A binder for the DUF6894 family protein from Roseovarius faces a mixed chemical problem. The site combines a helical stretch, where charged side chains sit among aliphatic ones, with strands and loops that carry aromatic rings and more acidic groups. Covering the nonpolar parts is favorable, but any polar group that loses its water along the way needs a new partner.

The target sequence, which may be one domain of the protein, is: MAHFYFDVNDGRKRSVDDYGVTYNIKDEAKQAAMRELSLIIRDDLPDGERANYVVTVRDETSTPIYVVMAAVMGESLLEYT

The starting binder is a nanobody with this sequence: QVQLVESGGGLVQPGGSLRLSCAASGFDFSLEHFGWFRQDPGKEREFVAALSWDGSSSAYADSVKGRFTISRDNAKNTLYLQMNNPKPEDTAVYYCARLKTLLAYGEEDNYRYWGQGTQVTVSS

A model of the two together, with the target as the first chain:
């Protein structure tokens, strides 16, 4: 088992994880980063035009070992109105 | 309507046990992370425990580790906190809440849909 830290940058603020989460193996932490990013996007459901998200996974030595990124972009189509 | 309702609080003797329940409605409980906080009057809420959506990852405050157990029953849409060997310092109002993400699970600002709280009193 190993402890991993998940830093989040959502384009507005950067959160550094001081708590961490324990997983059996590194691949579980990578999958968790992907899932947690989707949950952030869900709760931040945009009424804005663009959002960029970066989740960085660090190991117990504070070394980055994985990154997952997502972009959400919307555009108004004025003609439809 | 999203709702979390705590129950099971009351008076307990040191060394006894008590199980708190948190019933959820208005959303898909099985997709969500949850946690427990507690609060003394006039103080800020204190993290107690958190549990992932599938129950595979849990975390505890050092003050309760080894004595309290967080669990969930997705079939009943209910979160539990089993309080074994309670101490007088565990006296507080206990709250459950939906945890937005496992990232920074000890931070109150990552929780939503706070319940009304249930009082636990540990006599001395």
């Amino acid at each position: 088992m190993a402890h991993f830290y998940f830093d989040v940058n959502d384009g507005r603020k950067r959160s550094v994880d001081d708590y961490g989460v324990t997983y059996n193996i590194k691949d579980e932490a990578k999958q968790a980063a992907m899932r947690e990013l989707s949950l952030i996007i869900r709760d931040d459901l945009p009424d804005g035009e663009r959002a960029n998200y970066v989740v960085t996974v660090r190991d117990e030595t504070s070394t980055p070992i994985y990154v997952v990124m997502a972009a959400v972009m919307g555009e108004s189509l004025l003609e439809y109105t | 309507q999203v709702q979390l309702v705590e129950s099971g609080g009351g008076l307990v003797q040191p060394g006894g046990s008590l199980r708190l329940s948190c019933a959820a409605s208005g959303f898909d409980f099985s997709l969500e992370h949850f946690g427990w906080f507690r609060q003394d009057p006039g103080k800020e809420r204190e993290f107690v425990a958190a549990l992932s959506w599938d129950g595979s990852s849990s975390a505890y405050a050092d003050s309760v580790k080894g004595r309290f157990t967080i669990s969930r029953d997705n079939a009943k849409n209910t979160l539990y906190l089993q309080m074994n060997n309670p101490k007088p310092e565990d006296t507080a109002v206990y709250y459950c809440a939906r945890l937005k993400t496992l990232l920074a699970y000890g931070e109150e600002d990552n929780y939503r849909y706070w319940g009304q709280g249930t009082q636990v009193t540990v006599s001395s």

Residues are numbered sequentially along each chain, without an antibody numbering scheme. All structures and outcomes here come from comparing computed models, and none is measured. Each variant is built on the running best, initially the starting nanobody, and compared with it.

## Variant 1: T101S and L102M

In a word, the predicted effect of T101S with L102M is neutral. In the binder's CDR3 loop, Thr101 hydrogen-bonds to target Glu36 and rests against target Ile40, while Leu102 meets Glu36 with both backbone and side chain. Serine keeps the hydroxyl and methionine stays nonpolar, so the chemistry changes little. The variant has no reliable pose from which to read new contacts, and the running best stands.

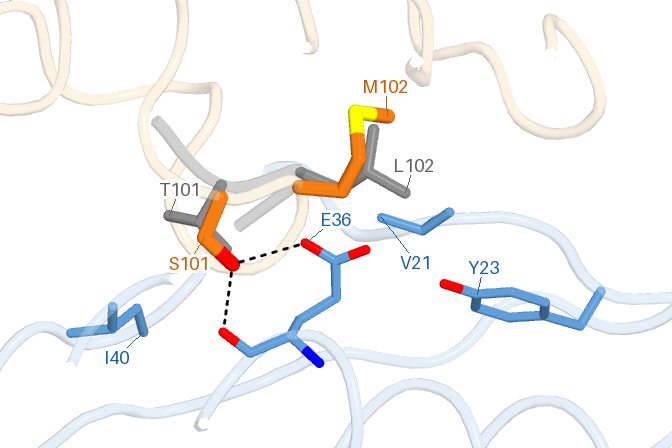
T101S and L102M near target Glu36 and Ile40, with old side chains in gray, new ones in orange and target residues in blue. Throughout, dashed lines are the polar contacts of just the one model drawn; the text goes by what most predictions agree on, which may be fewer bonds.

## Variant 2: L31R, R98D and Y105K

The model estimates that L31R, R98D and Y105K together leave binding about the same. Originally, the backbone of Leu31 in CDR1 bonds to target Arg35, and Tyr105 in CDR3 lies against target Tyr19. Binder Arg98 sits between an attraction to target Asp43 and a repulsion from target Arg42. Aspartate could simply swap those roles, but the new pose is too uncertain to tell. These replacements are not kept.

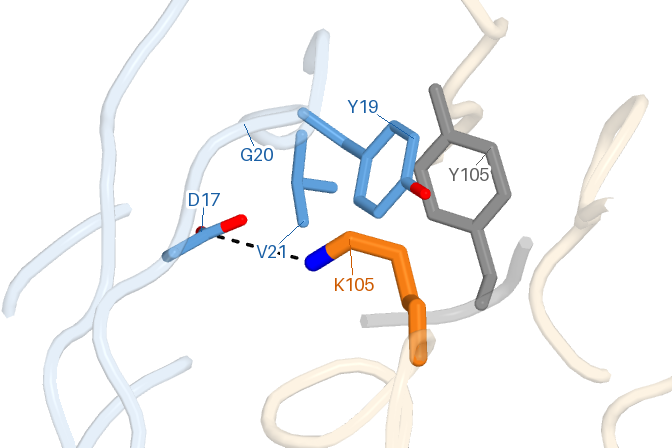
Y105K beside target Asp17, Tyr19, Gly20 and Val21.

## Variant 3: G106L and E107L

G106L with E107L probably leaves the nanobody binding less tightly, according to the prediction. In CDR3, Gly106 only grazes target Tyr19, and Glu107 hydrogen-bonds to it. A leucine side chain cannot make that bond, and replacing glycine restricts the shapes a loop can adopt. Either cost could matter, though no dependable pose emerges to show which. The pair is dropped.

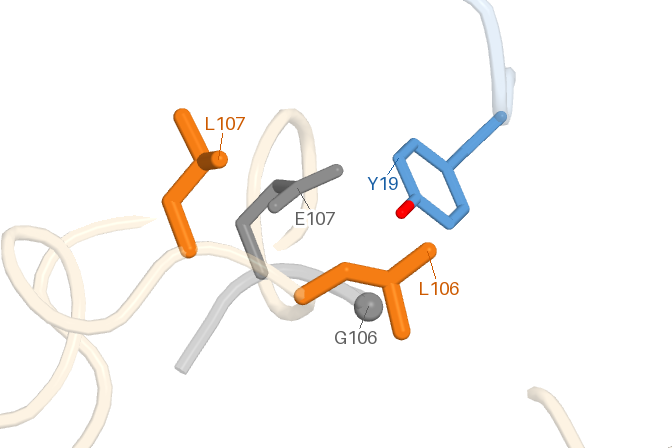
G106L and E107L near target Tyr19, with the variant laid onto the earlier design's pose.

## Variant 4: H33F, Y105T and G106Y

Once H33F, Y105T and G106Y are introduced, the predicted interaction weakens. His33 in CDR1 hydrogen-bonds to target Glu36 and also touches target Leu39. Phenylalanine offers a ring but no donor for the carboxylate, which is one plausible cost. However, the binder also loses its ring at 105 and its glycine at 106, and the pose is unresolved, so no single replacement can be blamed. None is carried forward.

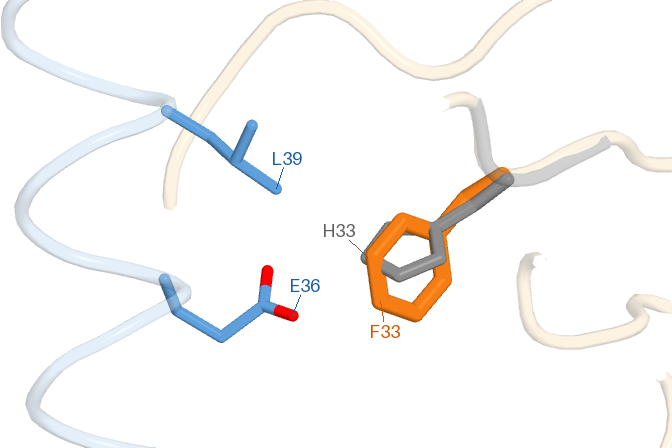
H33F near target Glu36 and Leu39, with the variant laid onto the earlier design's pose.

## Variant 5: L102F and Y105W

L102F with Y105W seems not to matter for predicted binding. Binder Phe102 keeps the backbone hydrogen bond to target Glu36, while its side chain now lies against target Val21. Binder Trp105 does what tyrosine did, covering target Tyr19 and bonding to the backbone of Gly20. Elsewhere, binder Leu31 loses its bond to target Arg35. The larger rings appear to fit without a net benefit, so the running best is unchanged.

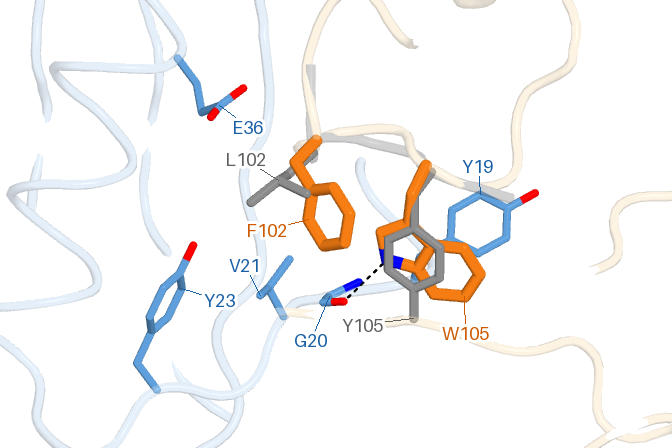
L102F and Y105W among target Tyr19, Gly20, Val21, Tyr23 and Glu36.

## Variant 6: S57G and Y105F

The one-word summary of the prediction for S57G with Y105F is neutral. Ser57 in CDR2 makes only glancing contact with target Val21, Thr22 and Tyr23, so glycine may have little to lose. Phenylalanine at binder position 105 lacks the hydroxyl that could bond to the backbone of target Gly20. The model cannot place this variant with confidence, and it is set aside.

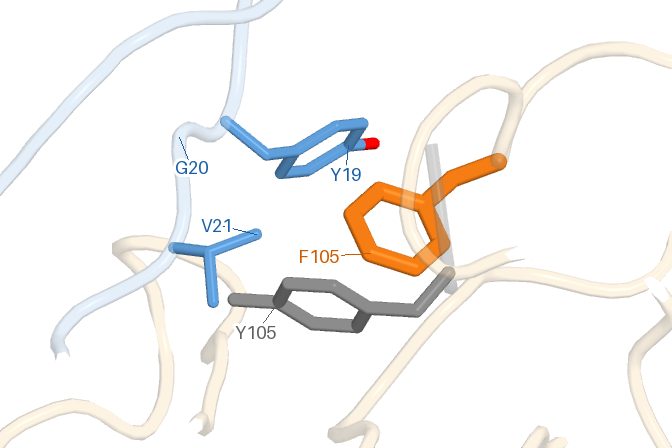
Y105F beside target Tyr19, Gly20 and Val21.

## Variant 7: S57A, T101S and L102M

The model estimates that S57A, T101S and L102M together boost binding greatly. The pose shifts, and binder Ala57 now packs against target Tyr23. On either side, binder Ser56 and Ser58 form backbone-to-backbone hydrogen bonds with target Asn24 and Thr22, much as neighboring strands do in a sheet. Framework Phe47 also reaches target Tyr19.

In CDR3, Ser101 bonds to both the side chain and the backbone of target Glu36 and still touches Ile40, while Met102 preserves the contacts of leucine. In CDR1, Leu31 and Glu32 give up their links to target Arg35 and Arg42.

Variant 1 had the same CDR3 pair without a gain, so S57A makes the difference here, although it may need the other two. A likely reason is that a small nonpolar side chain suits the tyrosine ring and lets the backbones approach. All three replacements enter the running best.

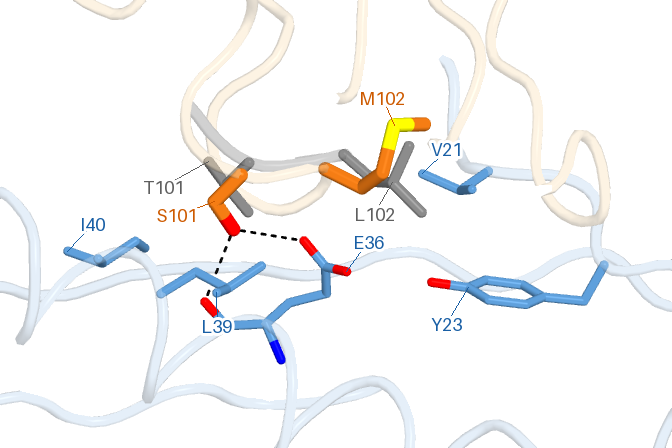
T101S and L102M with target Val21, Tyr23, Glu36, Leu39 and Ile40.

## Variant 8: S58T

S58T probably leaves the nanobody binding just as tightly, going by the model. Threonine at this CDR2 position retains the backbone bond to target Thr22. That bond uses main-chain atoms, and the added methyl group apparently neither helps nor obstructs it. Serine stays.

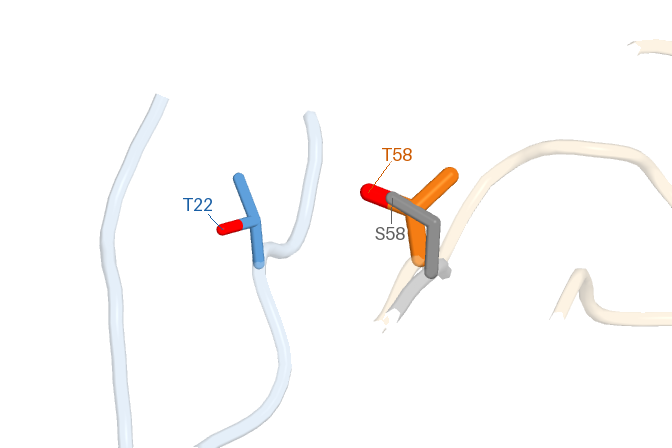
S58T next to target Thr22.

## Variant 9: S56Y, A59L and K100A

With S56Y, A59L and K100A in place, the predicted interaction weakens sharply. In the running best, binder Ser56 pairs with the backbone of target Asn24, and binder Ala59 rests on target Val21. Larger side chains at these positions might crowd the paired strands. Alanine at binder position 100 also cannot keep the lysine's salt bridge to target Asp44. With no trustworthy pose, the causes cannot be separated, and the set is discarded.

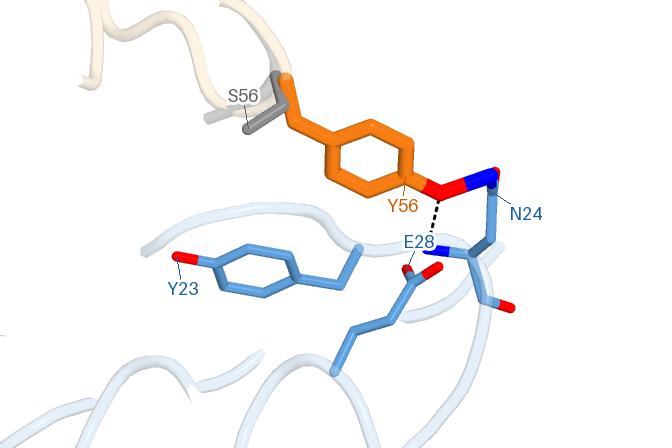
S56Y near target Tyr23, Asn24 and Glu28.

## Variant 10: S56R, Y105E and E107R

S56R, Y105E and E107R together seem to hurt predicted binding. Binder Arg56 keeps the backbone bond to target Asn24, so a long side chain can fit there. In CDR3, Glu105 retains contact with target Val21 but loses the tyrosine's hydrogen bonds and brings negative charge close to target Asp17. Arg107 reaches target Ser15, yet turns a salt bridge with target Lys13 into a meeting of like charges. Binder Asp62 also leaves target Tyr19. The mismatched charges are a reasonable explanation, and the running best holds.

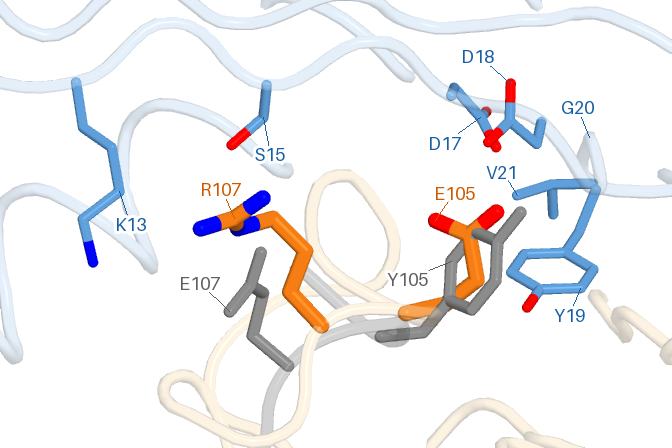
Y105E and E107R beside target Lys13, Ser15 and the stretch from Asp17 to Val21.

## Variant 11: W53A and N110S

In a word, the prediction for W53A with N110S is better. Trp53 in CDR2 lay against target Arg35 in the starting pose, but has no stable contact in the running best. Neither does Asn110 in CDR3, nor either new residue. Binder Glu107 gains a hydrogen bond to target Ser15, which hints at an indirect effect on loop shape, but the contacts do not really explain the gain. Both replacements join the running best.

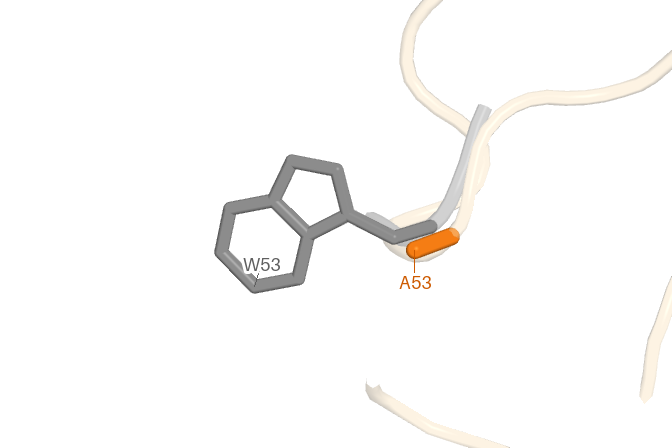
W53A, with no target residue close enough to be drawn.

## Variant 12: G55Y, A57Y and L103I

The model estimates that G55Y, A57Y and L103I together diminish binding severely. Binder Tyr55 finds no lasting partner where glycine brushed target Asn24, and binder Tyr57 lies on target Val21 and Thr22 instead of Tyr23. The pose shifts, breaking the CDR2 backbone pairing and the contact between binder Phe47 and target Tyr19.

In CDR3, Leu103 had been nestled among target Phe6, Glu36, Leu37, Ile40 and Val55. Isoleucine keeps Phe6 and Glu36 and picks up Val8, but loses the rest. The salt bridge from binder Glu32 to target Arg42 returns, so the interface resembles the starting one. Bulk in CDR2 may force this retreat, though the change at 103 could contribute. Nothing is kept.

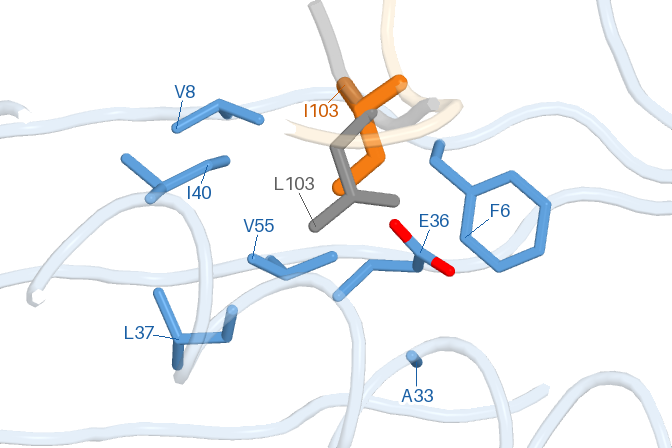
L103I among target Phe6, Val8, Ala33, Glu36, Leu37, Ile40 and Val55.

## Variant 13: S58N, L103M and Y105D

S58N, L103M and Y105D probably leave the nanobody binding far less tightly, the model suggests. They alter the binder where it pairs with target Thr22, where it fills the nonpolar patch around target Phe6, and where it covers target Tyr19. Aspartate at 105 could be repelled by target Asp17, and methionine may fit the patch less well than leucine. These remain guesses, because no convincing pose is found. The variant is dropped.

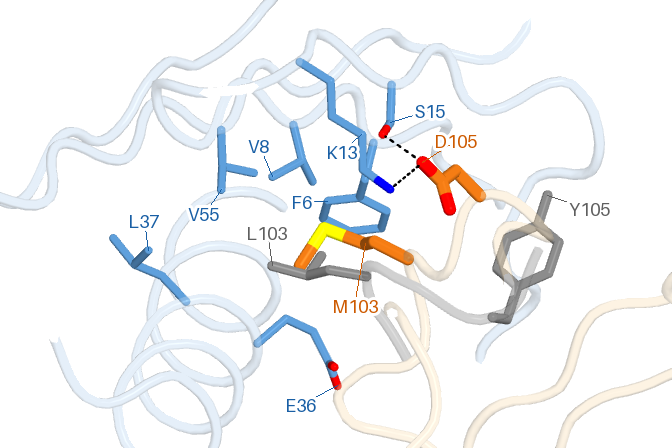
L103M and Y105D with target Phe6, Val8, Lys13, Ser15, Glu36, Leu37 and Val55.

## Variant 14: S58I

Once S58I is introduced, the predicted interaction becomes much weaker. Binder Ser58 pairs with the backbone of target Thr22, and the isoleucine variant cannot be placed reliably. Threonine was tolerated here before W53A and N110S were added, and it too branches at the beta carbon, so branching alone is an unlikely cause. Greater bulk or the missing hydroxyl fits the evidence better. Serine is retained.

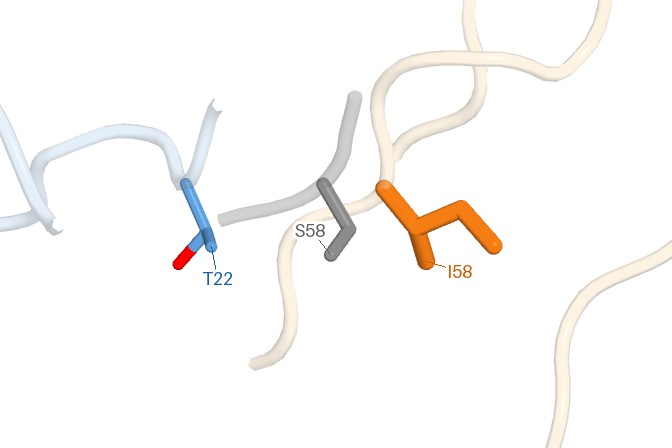
S58I next to target Thr22.

## Variant 15: A57V and M102K

A57V with M102K seems to hurt predicted binding badly. Valine enlarges the binder side chain that sits against target Tyr23, perhaps pushing the strands apart. Lysine at binder position 102 might seem a good match for target Glu36, but it puts a charge where only nonpolar side chains have been tried so far, with target Arg35 nearby. The pose is uncertain and either replacement could be responsible, so both are left behind.

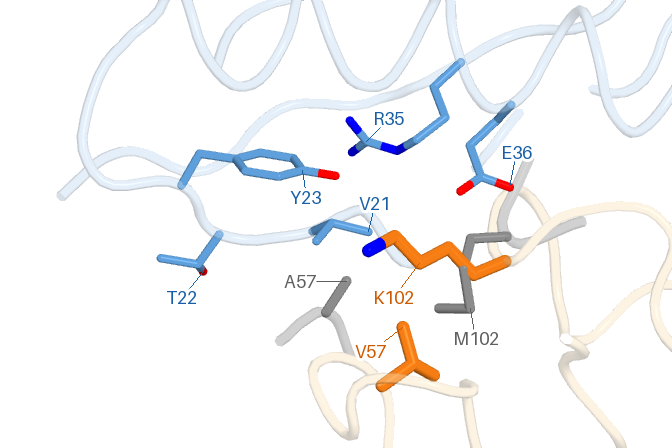
A57V and M102K near target Val21, Thr22, Tyr23, Arg35 and Glu36.

## Variant 16: S58T and M102P

Summed up briefly, the prediction for S58T with M102P is far worse. S58T alone was neutral in variant 8, which points to the proline. Leucine, phenylalanine and methionine at binder position 102 all make a backbone hydrogen bond to target Glu36. Proline has no amide hydrogen to donate and may also bend the loop, although there is no reliable pose to confirm either effect. The running best is unchanged.

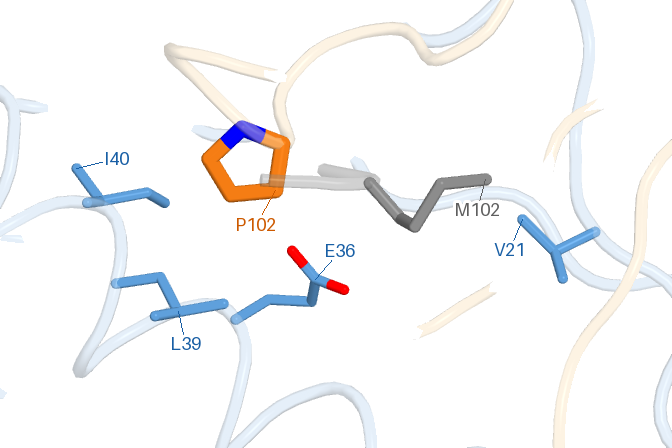
M102P near target Val21, Glu36, Leu39 and Ile40.

## Variant 17: Y105S

The model estimates that Y105S leaves binding essentially unchanged. Binder Tyr105 lies across target Asp17, Tyr19 and Val21, and hydrogen-bonds to Asp17 and the backbone of Tyr19 and Gly20. Serine keeps none of this. Binder Asp62 and Glu107 also lose their contacts with target Tyr19 and Ser15. The contacts do not explain the neutral result, a reminder that a well-connected residue need not be essential. With nothing gained, tyrosine stays.

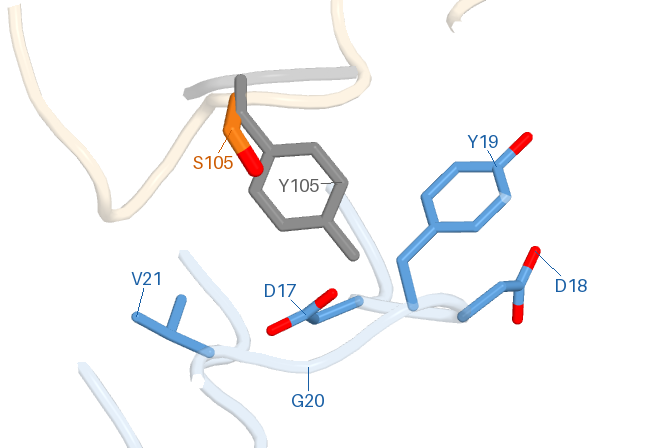
Y105S beside the target stretch from Asp17 to Val21.

## Variant 18: K100P

K100P probably leaves the nanobody binding more tightly, by the model's estimate. Lys100 in CDR3 touches target Asp43 and forms a salt bridge with Asp44, and proline keeps only the Asp43 contact. Exposed salt bridges are often worth little, since water competes for both charges. Proline may more than repay the loss by stiffening the loop just ahead of binder residues 101 to 103. The replacement is kept.

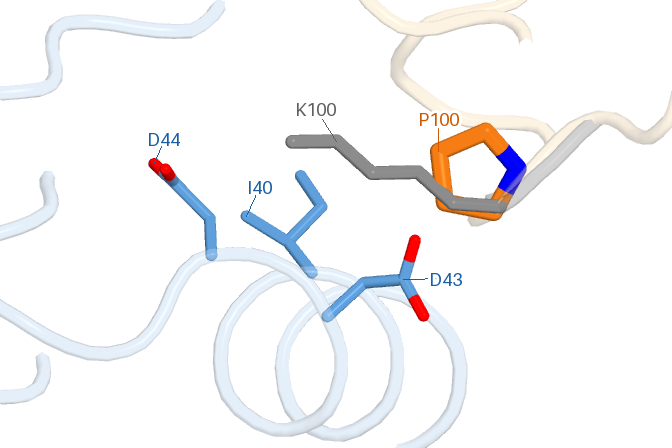
K100P near target Ile40, Asp43 and Asp44.

## What this target wants from a binder

The best design overall carries W53A, S57A, K100P, T101S, L102M and N110S. It is predicted to bind far better than the starting nanobody, with moderate confidence in the modelled interface.

Its sequence is: QVQLVESGGGLVQPGGSLRLSCAASGFDFSLEHFGWFRQDPGKEREFVAALSADGSASAYADSVKGRFTISRDNAKNTLYLQMNNPKPEDTAVYYCARLPSMLAYGEEDSYRYWGQGTQVTVSS

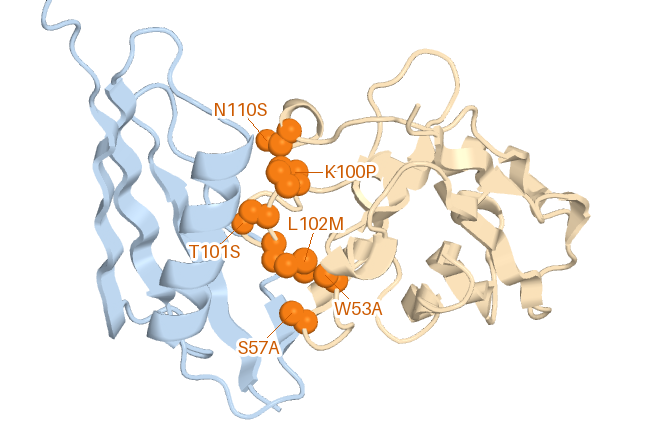
The final complex, with the target in pale blue, the binder in pale orange and the side chains that differ from the start as orange spheres.

The predictions favor a binder whose CDR2 pairs backbone to backbone with target Thr22 and Asn24. That arrangement goes with alanine at binder position 57, against target Tyr23, and a small hydroxyl-bearing residue at 58. Binder Ala59 rests on target Val21, and framework Phe47, Ala61 and Asp62 gather around target Tyr19.

On the target's helical stretch, the favored designs surround Glu36 with hydrogen bonds from binder His33, Ser101 and the backbone of a nonpolar residue at 102. Binder Leu103 fills the patch formed by target Phe6, Leu37, Ile40 and Val55, though its role is never tested alone. Proline is favored at binder position 100, and Arg98 and Glu107 supply opposite charges for target Asp43 and Lys13. The ring at binder position 105 appears dispensable.

The predictions argue against isoleucine at binder position 58 and proline at 102. Less certainly, because the evidence comes from combined replacements, they also argue against side chains larger than alanine at 57, loss of the donor at 33, an acid at 105 near target Asp17, and a base at 107 near target Lys13.